The target is YeeS, a UPF0758 family protein from Gammaproteobacteria; the sequence used here may cover just one domain. Its site combines helices near the start of the chain with neighbouring loops and strands, and offers both hydrophobic and charged side chains.

Target sequence: MTPGERSLIQRALKTLDRHLHEPGVAFTSTRAAREWLILNMAGLEREEFRVLYLNNQNQLIAGETLFTGTINRTEVHPREVIKRALYHNAAAVVLAHNHPSGEVTPSKADRLITERLVQALGLVDIRVPDHLIVGGNQVFSFAEHGLL

The starting design is a helical minibinder of 92 residues: SLSKASMNRKIPKENLDGIFEFLYLVALQLIRNTVPGPDDEFYDEFKKLFDKRKKEYLKNPIITLATLEKFLEEMLETIHEMNKEYQAALNN

Computed backbone of the complex, before any changes:
């Protein structure tokens, strides 16, 4: 086990411990997605676009990084997102990406690609319950802000 | 690092499904950090092994953070073994 592998495991356990100190709060699929995204994306130096695939009960069935580099409408391809969602037999997808700056407010490009993906996935009956933006220790949810 | 008391805290059974979903995402990150260029078949095989081992662990009447640490360490060992086999196949 390398120091990096040990560090990731220990940070994951610390995340779970922190949650377990919150009595009466369930560790849902939404919580799992948020915590993993913070754990793995908060320190990234480049933008990554990730997709979490959910079944009809909103349980996580897979997660992938589909694109790296600057996120915009021409670099995030709905065809690839649909292909991977169908491969996993997803009923829904949670979209996620990071802002290396630490600012989590969606850009115009972020909003436009989200709208495009919702429309494209909707044609094949795949829901997009949220899009999450990670920056530092912050997460912005499109759904919580009425943008989905 | 976490205290002995924290590591021995019993995890409520209602949280286990979501926690194992989180652990699966952690394991995918371990693959990305450890295995160069894994294909879909690597991920599919790992998913099967993960789910099998998860089912075995869920038979335990008491699951703690120490239990989950051991589970993740076993998943990491599985990733390393699969990577050795994957690399050996590429060299043939």
């Amino acid at each position: 086990m390398t120091p990096g592998e040990r560090s990731l495991i220990q940070r994951a356990l610390k995340t779970l411990d922190r949650h377990l100190h919150e009595p009466g709060v369930a560790f849902t699929s939404t919580r799992a997605a948020r915590e993993w995204l913070i754990l793995n994306m908060a320190g990234l130096e480049r933008e990554e676009f990730r997709v979490l695939y959910l079944n009809n009960q909103n349980q996580l069935i897979a997660g992938e990084t589909l694109f790296t580099g600057t996120i915009n409408r021409t670099e995030v391809h709905p065809r690839e997102v649909i292909k991977r969602a169908l491969y996993h037999n997803a009923a829904a997808v949670v979209l996620a990406h990071n802002h290396p700056s630490g600012e989590v407010t969606p850009s115009k490009a972020d909003r436009l690609i989200t709208e495009r993906l919702v429309q494209a996935l909707g044609l094949v009956d795949i829901r997009v319950p949220d899009h999450l933006i990670v920056g530092g220790n912050q997460v912005f949810s499109f759904a919580e802000h009425g943008l989905l | 690092s976490l205290s002995k008391a924290s590591m021995n805290r019993k995890i409520p059974k209602e949280n286990l499904d979501g926690i194992f979903e989180f652990l699966y995402l952690v394991a995918l990150q371990l693959i990305r950090n450890t295995v160069p260029g894994p294909d879909d078949e690597f991920y599919d095989e790992f998913k099967k092994l993960f789910d099998k081992r998860k089912k075995e662990y869920l038979k335990n009447p008491i699951i703690t953070l120490a239990t989950l640490e051991k589970f993740l360490e076993e998943m990491l060992e599985t990733i390393h073994e699969m990577n050795k086999e994957y690399q050996a196949a590429l060299n043939n």

All structures and outcomes here come from computation, and none has been measured. Each candidate carries swaps in the binder and is compared with the template, the best design up to that point.

What happens with E21D+Q29E, in the binder's second helix, where Glu21 hydrogen-bonds to target Ser29, and Gln29 lies against target Leu8 and Asn40 while hydrogen-bonding to Arg50? Predicted affinity rises, and this candidate becomes the template. Asp21 keeps the bond to Ser29 and also touches target Leu60. Glu29 keeps its neighbours and now forms a salt bridge with Arg50. Pairing that arginine with a negative charge of much the same shape is a plausible source of the gain, though the swaps are not tested separately.

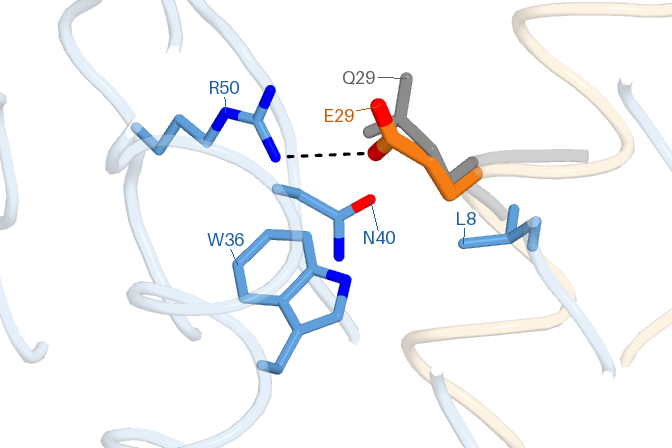
Q29E beside target Leu8, Trp36, Asn40 and Arg50, with the old side chain in gray, the new one in orange and target residues in blue. Dashes in these pictures mark polar contacts in a single prediction; some don't hold up in repeat predictions, and the text doesn't count them.

How does F22A+L72F fare, given that binder Phe22 sits among target Ala12, Thr15, Leu16, Phe27, Ala32, Glu35, Trp36 and Leu39, while Leu72, in the fourth helix, touches target Ile9? By the model, it is far less likely to bind. Ala22 reaches only Phe27 and Ala32, and Phe72 finds nothing beyond Ile9. Binder Thr34 also loses its hydrogen bond to target Glu5. Removing the ring probably empties a largely hydrophobic pocket, and a ring added elsewhere cannot fill it.

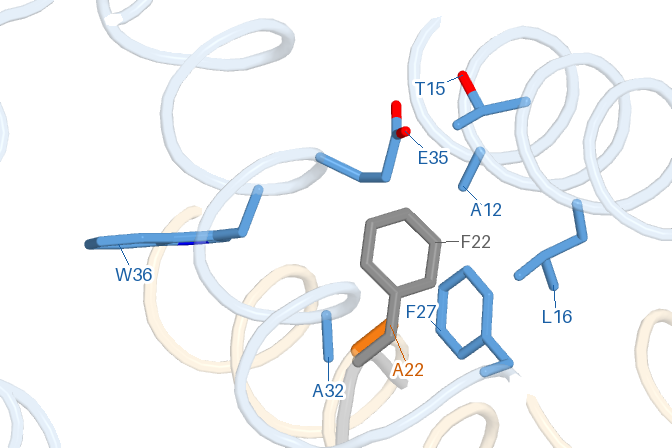
F22A among target Ala12, Leu16, Phe27, Ala32 and Trp36.

Binder Leu28 rests on target Gly63, and Glu29 pairs with target Arg50, so what follows from L28Y+E29N? The candidate is inferior by the score. Tyr28 still rests on Gly63, gaining no partner from its bulk. Asn29 hydrogen-bonds to target Trp36 and Asn40 but gives up the salt bridge and the contact with Leu8. A short, neutral amide seems a poor substitute for glutamate here, although the tyrosine may share the blame.

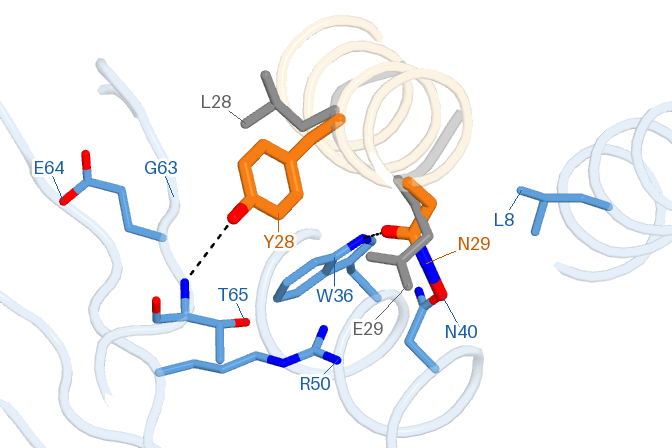
L28Y+E29N with target Leu8, Trp36, Asn40, Arg50 and Gly63.

What about L23F+L25K, where binder Leu23 only grazes target Leu16, and Leu25 nestles against target Trp36, Leu52 and Leu60, with a backbone hydrogen bond to Trp36? Predicted affinity falls steeply. Phe23 now presses on Leu16, but Lys25 retains only the packing against Trp36 and brings its positive charge near target Arg50. Farther off, binder Asp40 loses its salt bridge to target Arg84. Lost hydrophobic packing and charge repulsion likely outweigh anything the phenylalanine adds.

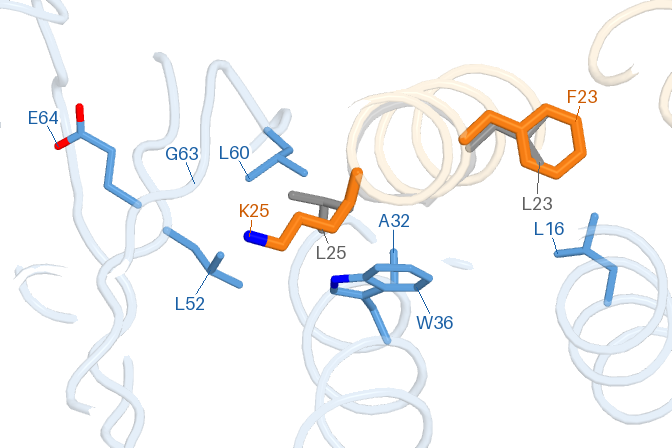
L23F+L25K near target Leu16, Trp36, Leu52 and Leu60.

Binder Leu2, in the opening loop, touches target Leu13, Lys14 and Asp17, and Leu65, in the fourth helix, touches target Leu16, Asp17 and Leu20. What does L2H+L65M do? It is predicted to be neutral, and the template stays. His2 makes only glancing contact, while Met65 trades Leu20 for Leu13 and keeps the rest. This suggests that the packing at position 2 is dispensable and that another flexible hydrophobic side chain can serve at 65.

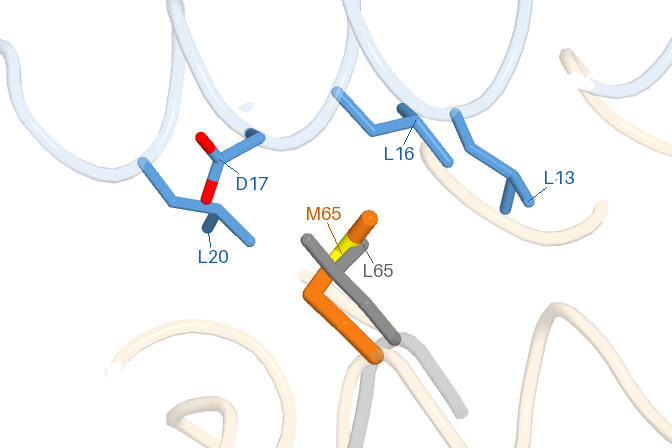
L65M against target Leu13, Leu16, Asp17 and Leu20.

Which way does V26W+E29Y go, with binder Val26 tucked against target Leu8 and Ala12, and Glu29 bridging to target Arg50? The pair is predicted to be strongly deleterious. Trp26 adds contacts with target Arg11 and Leu39 and a hydrogen bond to the Leu8 backbone, while Tyr29 stays by Leu8 and Asn40 without the salt bridge. Meanwhile binder Leu28 parts from target Gly63, and binder Leu30 and Thr34 from target Glu5. The large rings may wedge the helix out of position, so that local gains cost contacts nearby.

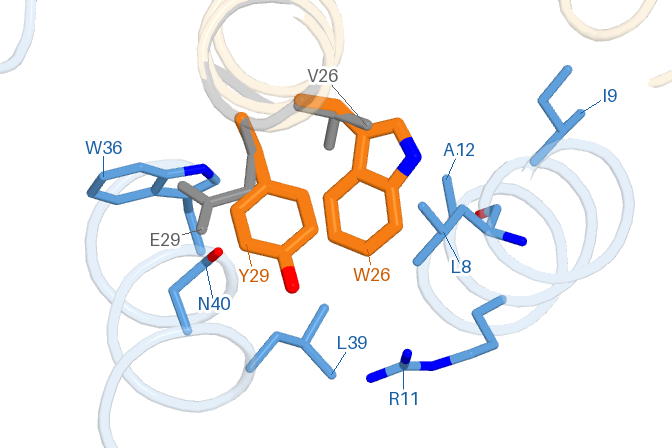
V26W+E29Y with target Leu8, Arg11, Ala12, Leu39 and Asn40.

Binder Gly18 lies just within reach of target Phe27, Thr28, Ser29 and Ala32, and Leu28 meets target Gly63. Where does G18V+L28N land? It is less likely to bind, by the model. Val18 packs against Phe27 and Ser29, but the hydrogen bonds from binder Asn15 and Asp21 to those same residues disappear. Asn28 hardly reaches the target strand. Crowding where glycine left room could explain the result, as could the weaker contact at 28.

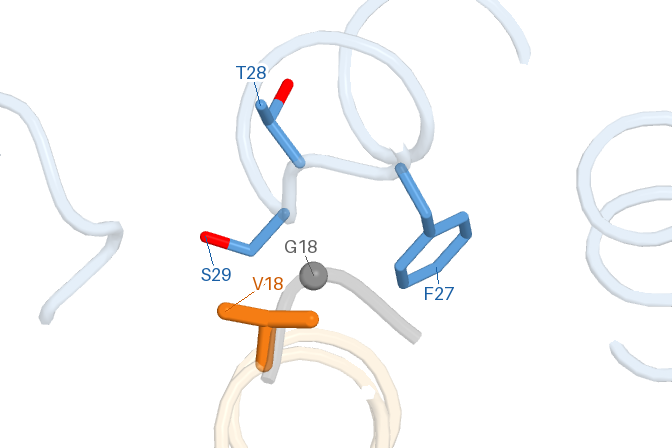
G18V facing target Phe27, Thr28 and Ser29.

What comes of D40E+H80K, when Asp40, in the binder's third helix, pairs with target Arg84 beside Tyr87 and the like-charged Glu64, and His80, in the fourth, hydrogen-bonds to target Glu5? Predicted affinity falls. Glu40 keeps Arg84 and Tyr87 while escaping Glu64, and Lys80 makes a salt bridge with Glu5. These contacts look favorable and do not explain the outcome, though binder Leu25 and Leu28 do lose touch with target Leu52 and Gly63, respectively.

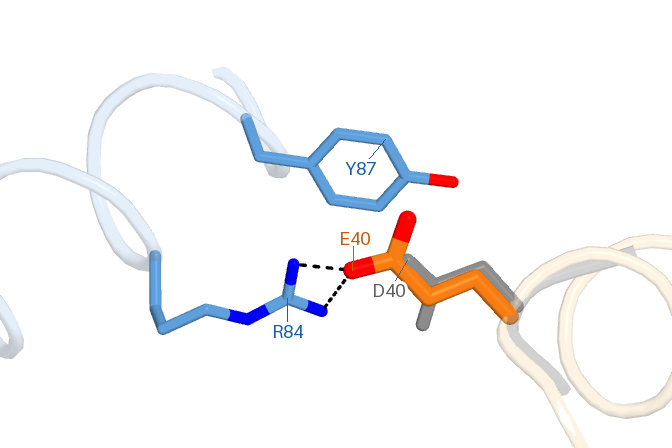
D40E beside target Arg84 and Tyr87.

Binder Arg32 forms a salt bridge with target Glu48 but lies near target Arg50, and binder Asp44 hydrogen-bonds to target Tyr87. How does R32E+D44P compare? By the score, it is inferior to the template. Glu32 only brushes target Gly63 and Thr65, making no pair with Arg50, and Pro44 has no lasting partner. New contacts elsewhere, including a bond from binder Tyr24 to the target Ile61 backbone, apparently fail to compensate. Proline may also unsettle the third helix.

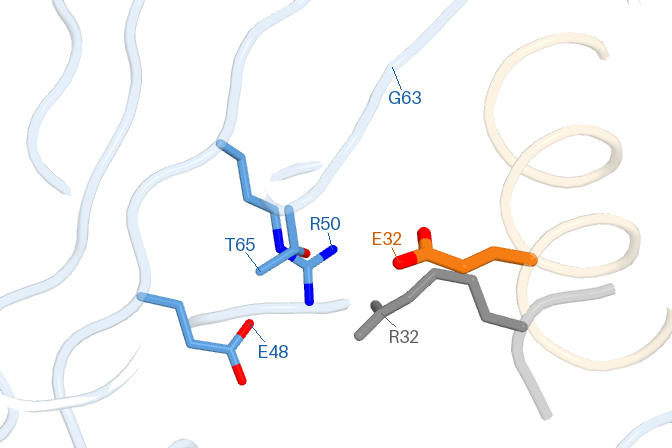
R32E with target Glu48, Arg50, Gly63 and Thr65.

What is the effect of L2Y+N15V, where binder Leu2 lies along target Leu13, Lys14 and Asp17, and Asn15 touches target Phe27 and bonds to its backbone? Predicted affinity is about unchanged, so neither swap is kept. Both new side chains merely skim the target, and binder Arg9 and Ile11 let go of target His21 and Leu20. Fresh packing, such as binder Ile19 on Leu20, may offset this, or the contacts at this edge may simply count for little.

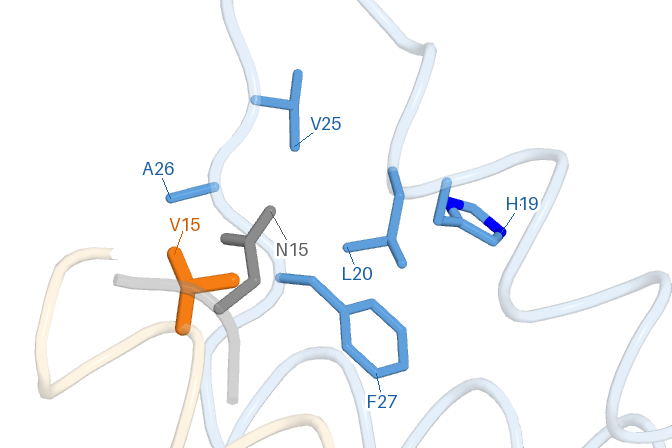
N15V near target Leu20, Ala26 and Phe27.

And G18L+V26F, which replaces the binder's glycine near target Phe27 and Ser29 and its valine against target Leu8 and Ala12? This candidate is far inferior by the score. Leu18 touches Phe27, and Phe26 touches Ala12 and Trp36 but leaves Leu8. Binder Asn15 and Asp21 lose their hydrogen bonds, just as they do in the candidate with Val18. Both positions appear short of room, though their separate costs are unknown.

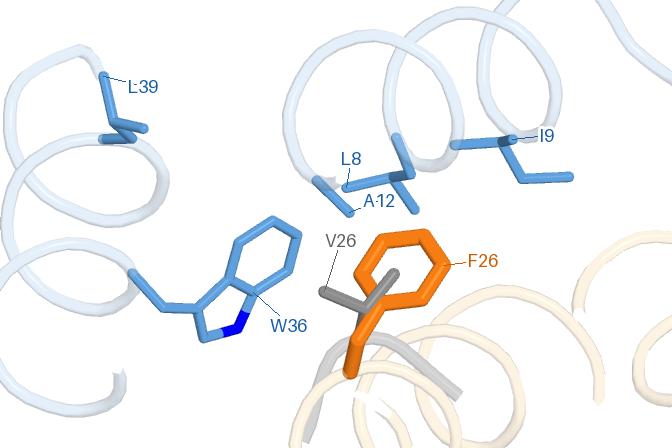
V26F among target Leu8, Ala12, Trp36 and Leu39.

What should we expect from V26Y+D44F, at the binder's contacts with target Leu8 and Ala12 and its hydrogen bond to target Tyr87? The model makes it much less likely to bind. Tyr26 bonds to the Leu8 backbone and reaches target Leu39, yet binder Leu25, Glu29 and Leu30 all lose some packing. Phe44 makes no stable contact. Every candidate with an aromatic at 26 does badly, which points to a size limit, even though each carries another swap.

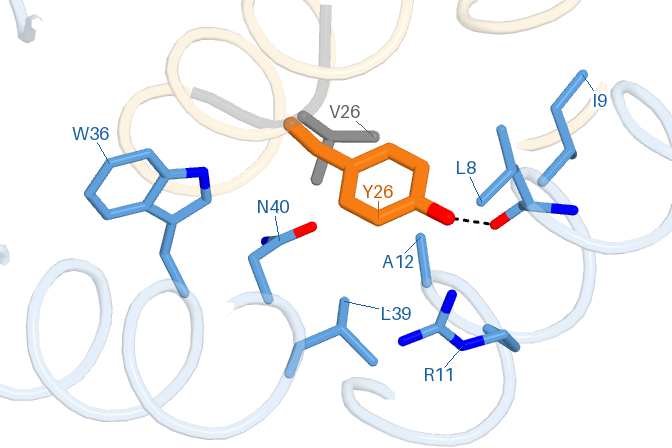
V26Y with target Leu8, Ala12, Trp36 and Leu39.

Binder Ile19 leans on target Leu16 and Phe27, and Arg32 pairs with target Glu48. What does I19V+R32K change? The candidate is about level by the score and is not carried forward. Val19 keeps the same partners, and Lys32 reproduces both the salt bridge and the closeness to target Arg50. Preserving the chemistry seems to be enough at these positions.

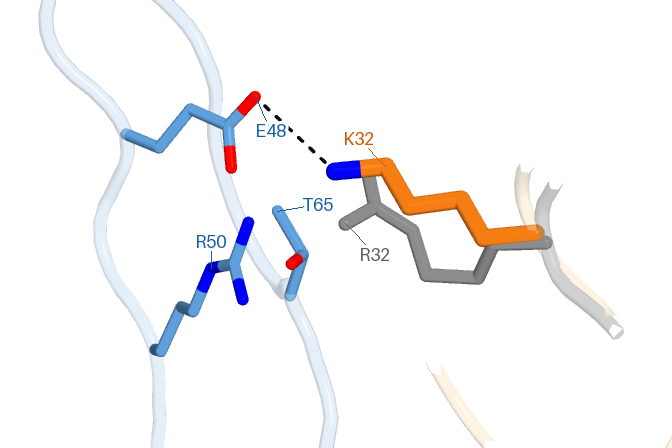
R32K beside target Glu48, Arg50 and Thr65.

How does D21E+L28Q turn out, given that binder Asp21 bonds to target Ser29 and touches Leu60, while Leu28 sits on target Gly63? It is predicted to be beneficial and becomes the template. Glu21 keeps Ser29 and Leu60, adds target Gln59, and hydrogen-bonds to the Leu60 backbone. Gln28 packs against target Ala62 and bonds to the Gly63 backbone, while binder Tyr24 settles on target Ile61. Glutamine may reach a backbone partner that the shorter asparagine cannot. Glu21 restores the starting residue, which had no bond to Leu60 in that design, so its new contacts probably depend on the surrounding swaps.

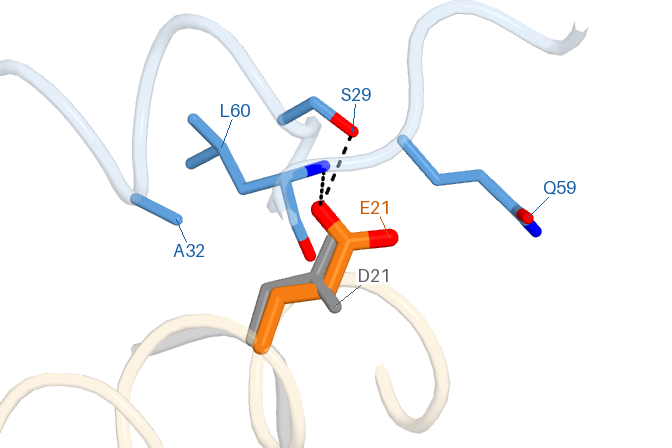
D21E with target Ser29, Ala32, Gln59 and Leu60.

What of D40I+D44F, where binder Asp40 pairs with target Arg84 and both aspartates contact target Tyr87? Predicted affinity drops sharply. Ile40 has no persistent partner, and Phe44 scarcely meets Tyr87. Binder Asn15 and Glu21 also lose their bonds to the target backbone. These hydrophobic side chains can supply neither the salt bridge nor the hydrogen bond, which likely loosens the third helix from this patch.

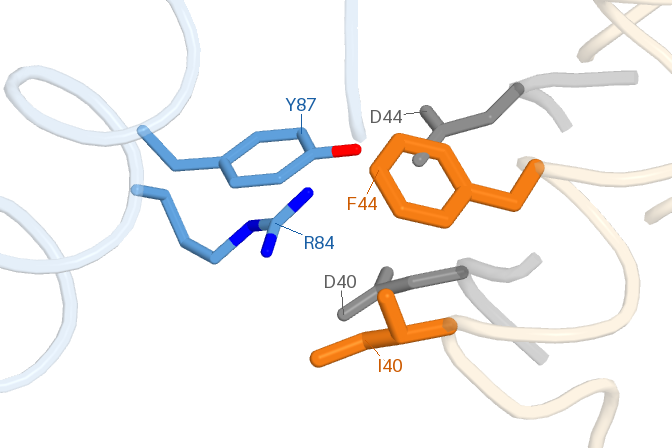
D40I+D44F near target Arg84 and Tyr87.

Binder Leu30 touches target Glu5 and Leu8, and Leu76 touches target Met1 and Glu5. What results from L30W+L76K? The swaps are predicted to be deleterious together. Trp30 keeps only Leu8, and Lys76 holds on to nothing, despite the nearby glutamate. Binder Thr34 and His80 both lose their hydrogen bonds to Glu5. The leucines may provide a close fit that keeps those polar contacts aligned.

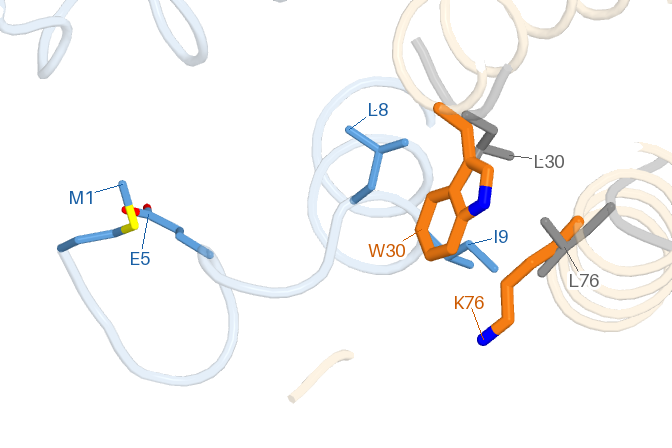
L30W+L76K with target Met1, Glu5, Leu8 and Ile9.

The best design overall is the template left by D21E+L28Q: SLSKASMNRKIPKENLDGIFEFLYLVAQELIRNTVPGPDDEFYDEFKKLFDKRKKEYLKNPIITLATLEKFLEEMLETIHEMNKEYQAALNN

With position 21 back at glutamate, it differs from the start only by L28Q+Q29E. By the model it is far more likely to bind than the starting design, and its interface is predicted with confidence.

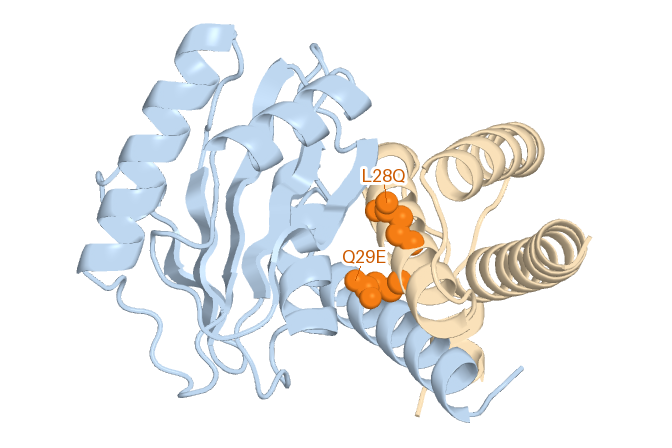
The final complex, with the target in pale blue, the binder in pale orange and the side chains of L28Q+Q29E as orange spheres.

What, then, does YeeS want from a binder? The predictions favor a second helix with a fitted hydrophobic face: a large ring at 22 for the pocket around target Leu16, Phe27 and Trp36, leucine at 25, and a compact valine at 26. Around this they favor polar side chains with enough reach: Glu29 for target Arg50, and Glu21 and Gln28 for the backbone of target Leu60 and Gly63. Farther out, they favor keeping binder Asp40 and Asp44 by target Arg84 and Tyr87, and binder Leu30 and Leu76 by target Glu5. Binder positions 2 and 15 look more forgiving, and 19, 32 and 65 accept conservative swaps.

Because the swaps come in pairs, each preference is an inference. With that caution, the predictions argue against aromatics at 26, added bulk at 18, alanine at 22, a positive charge at 25, loss of the negative charge at 29, and hydrophobic replacements at 40 and 44. They favor side chains that fit their own site while leaving their neighbours' contacts in place.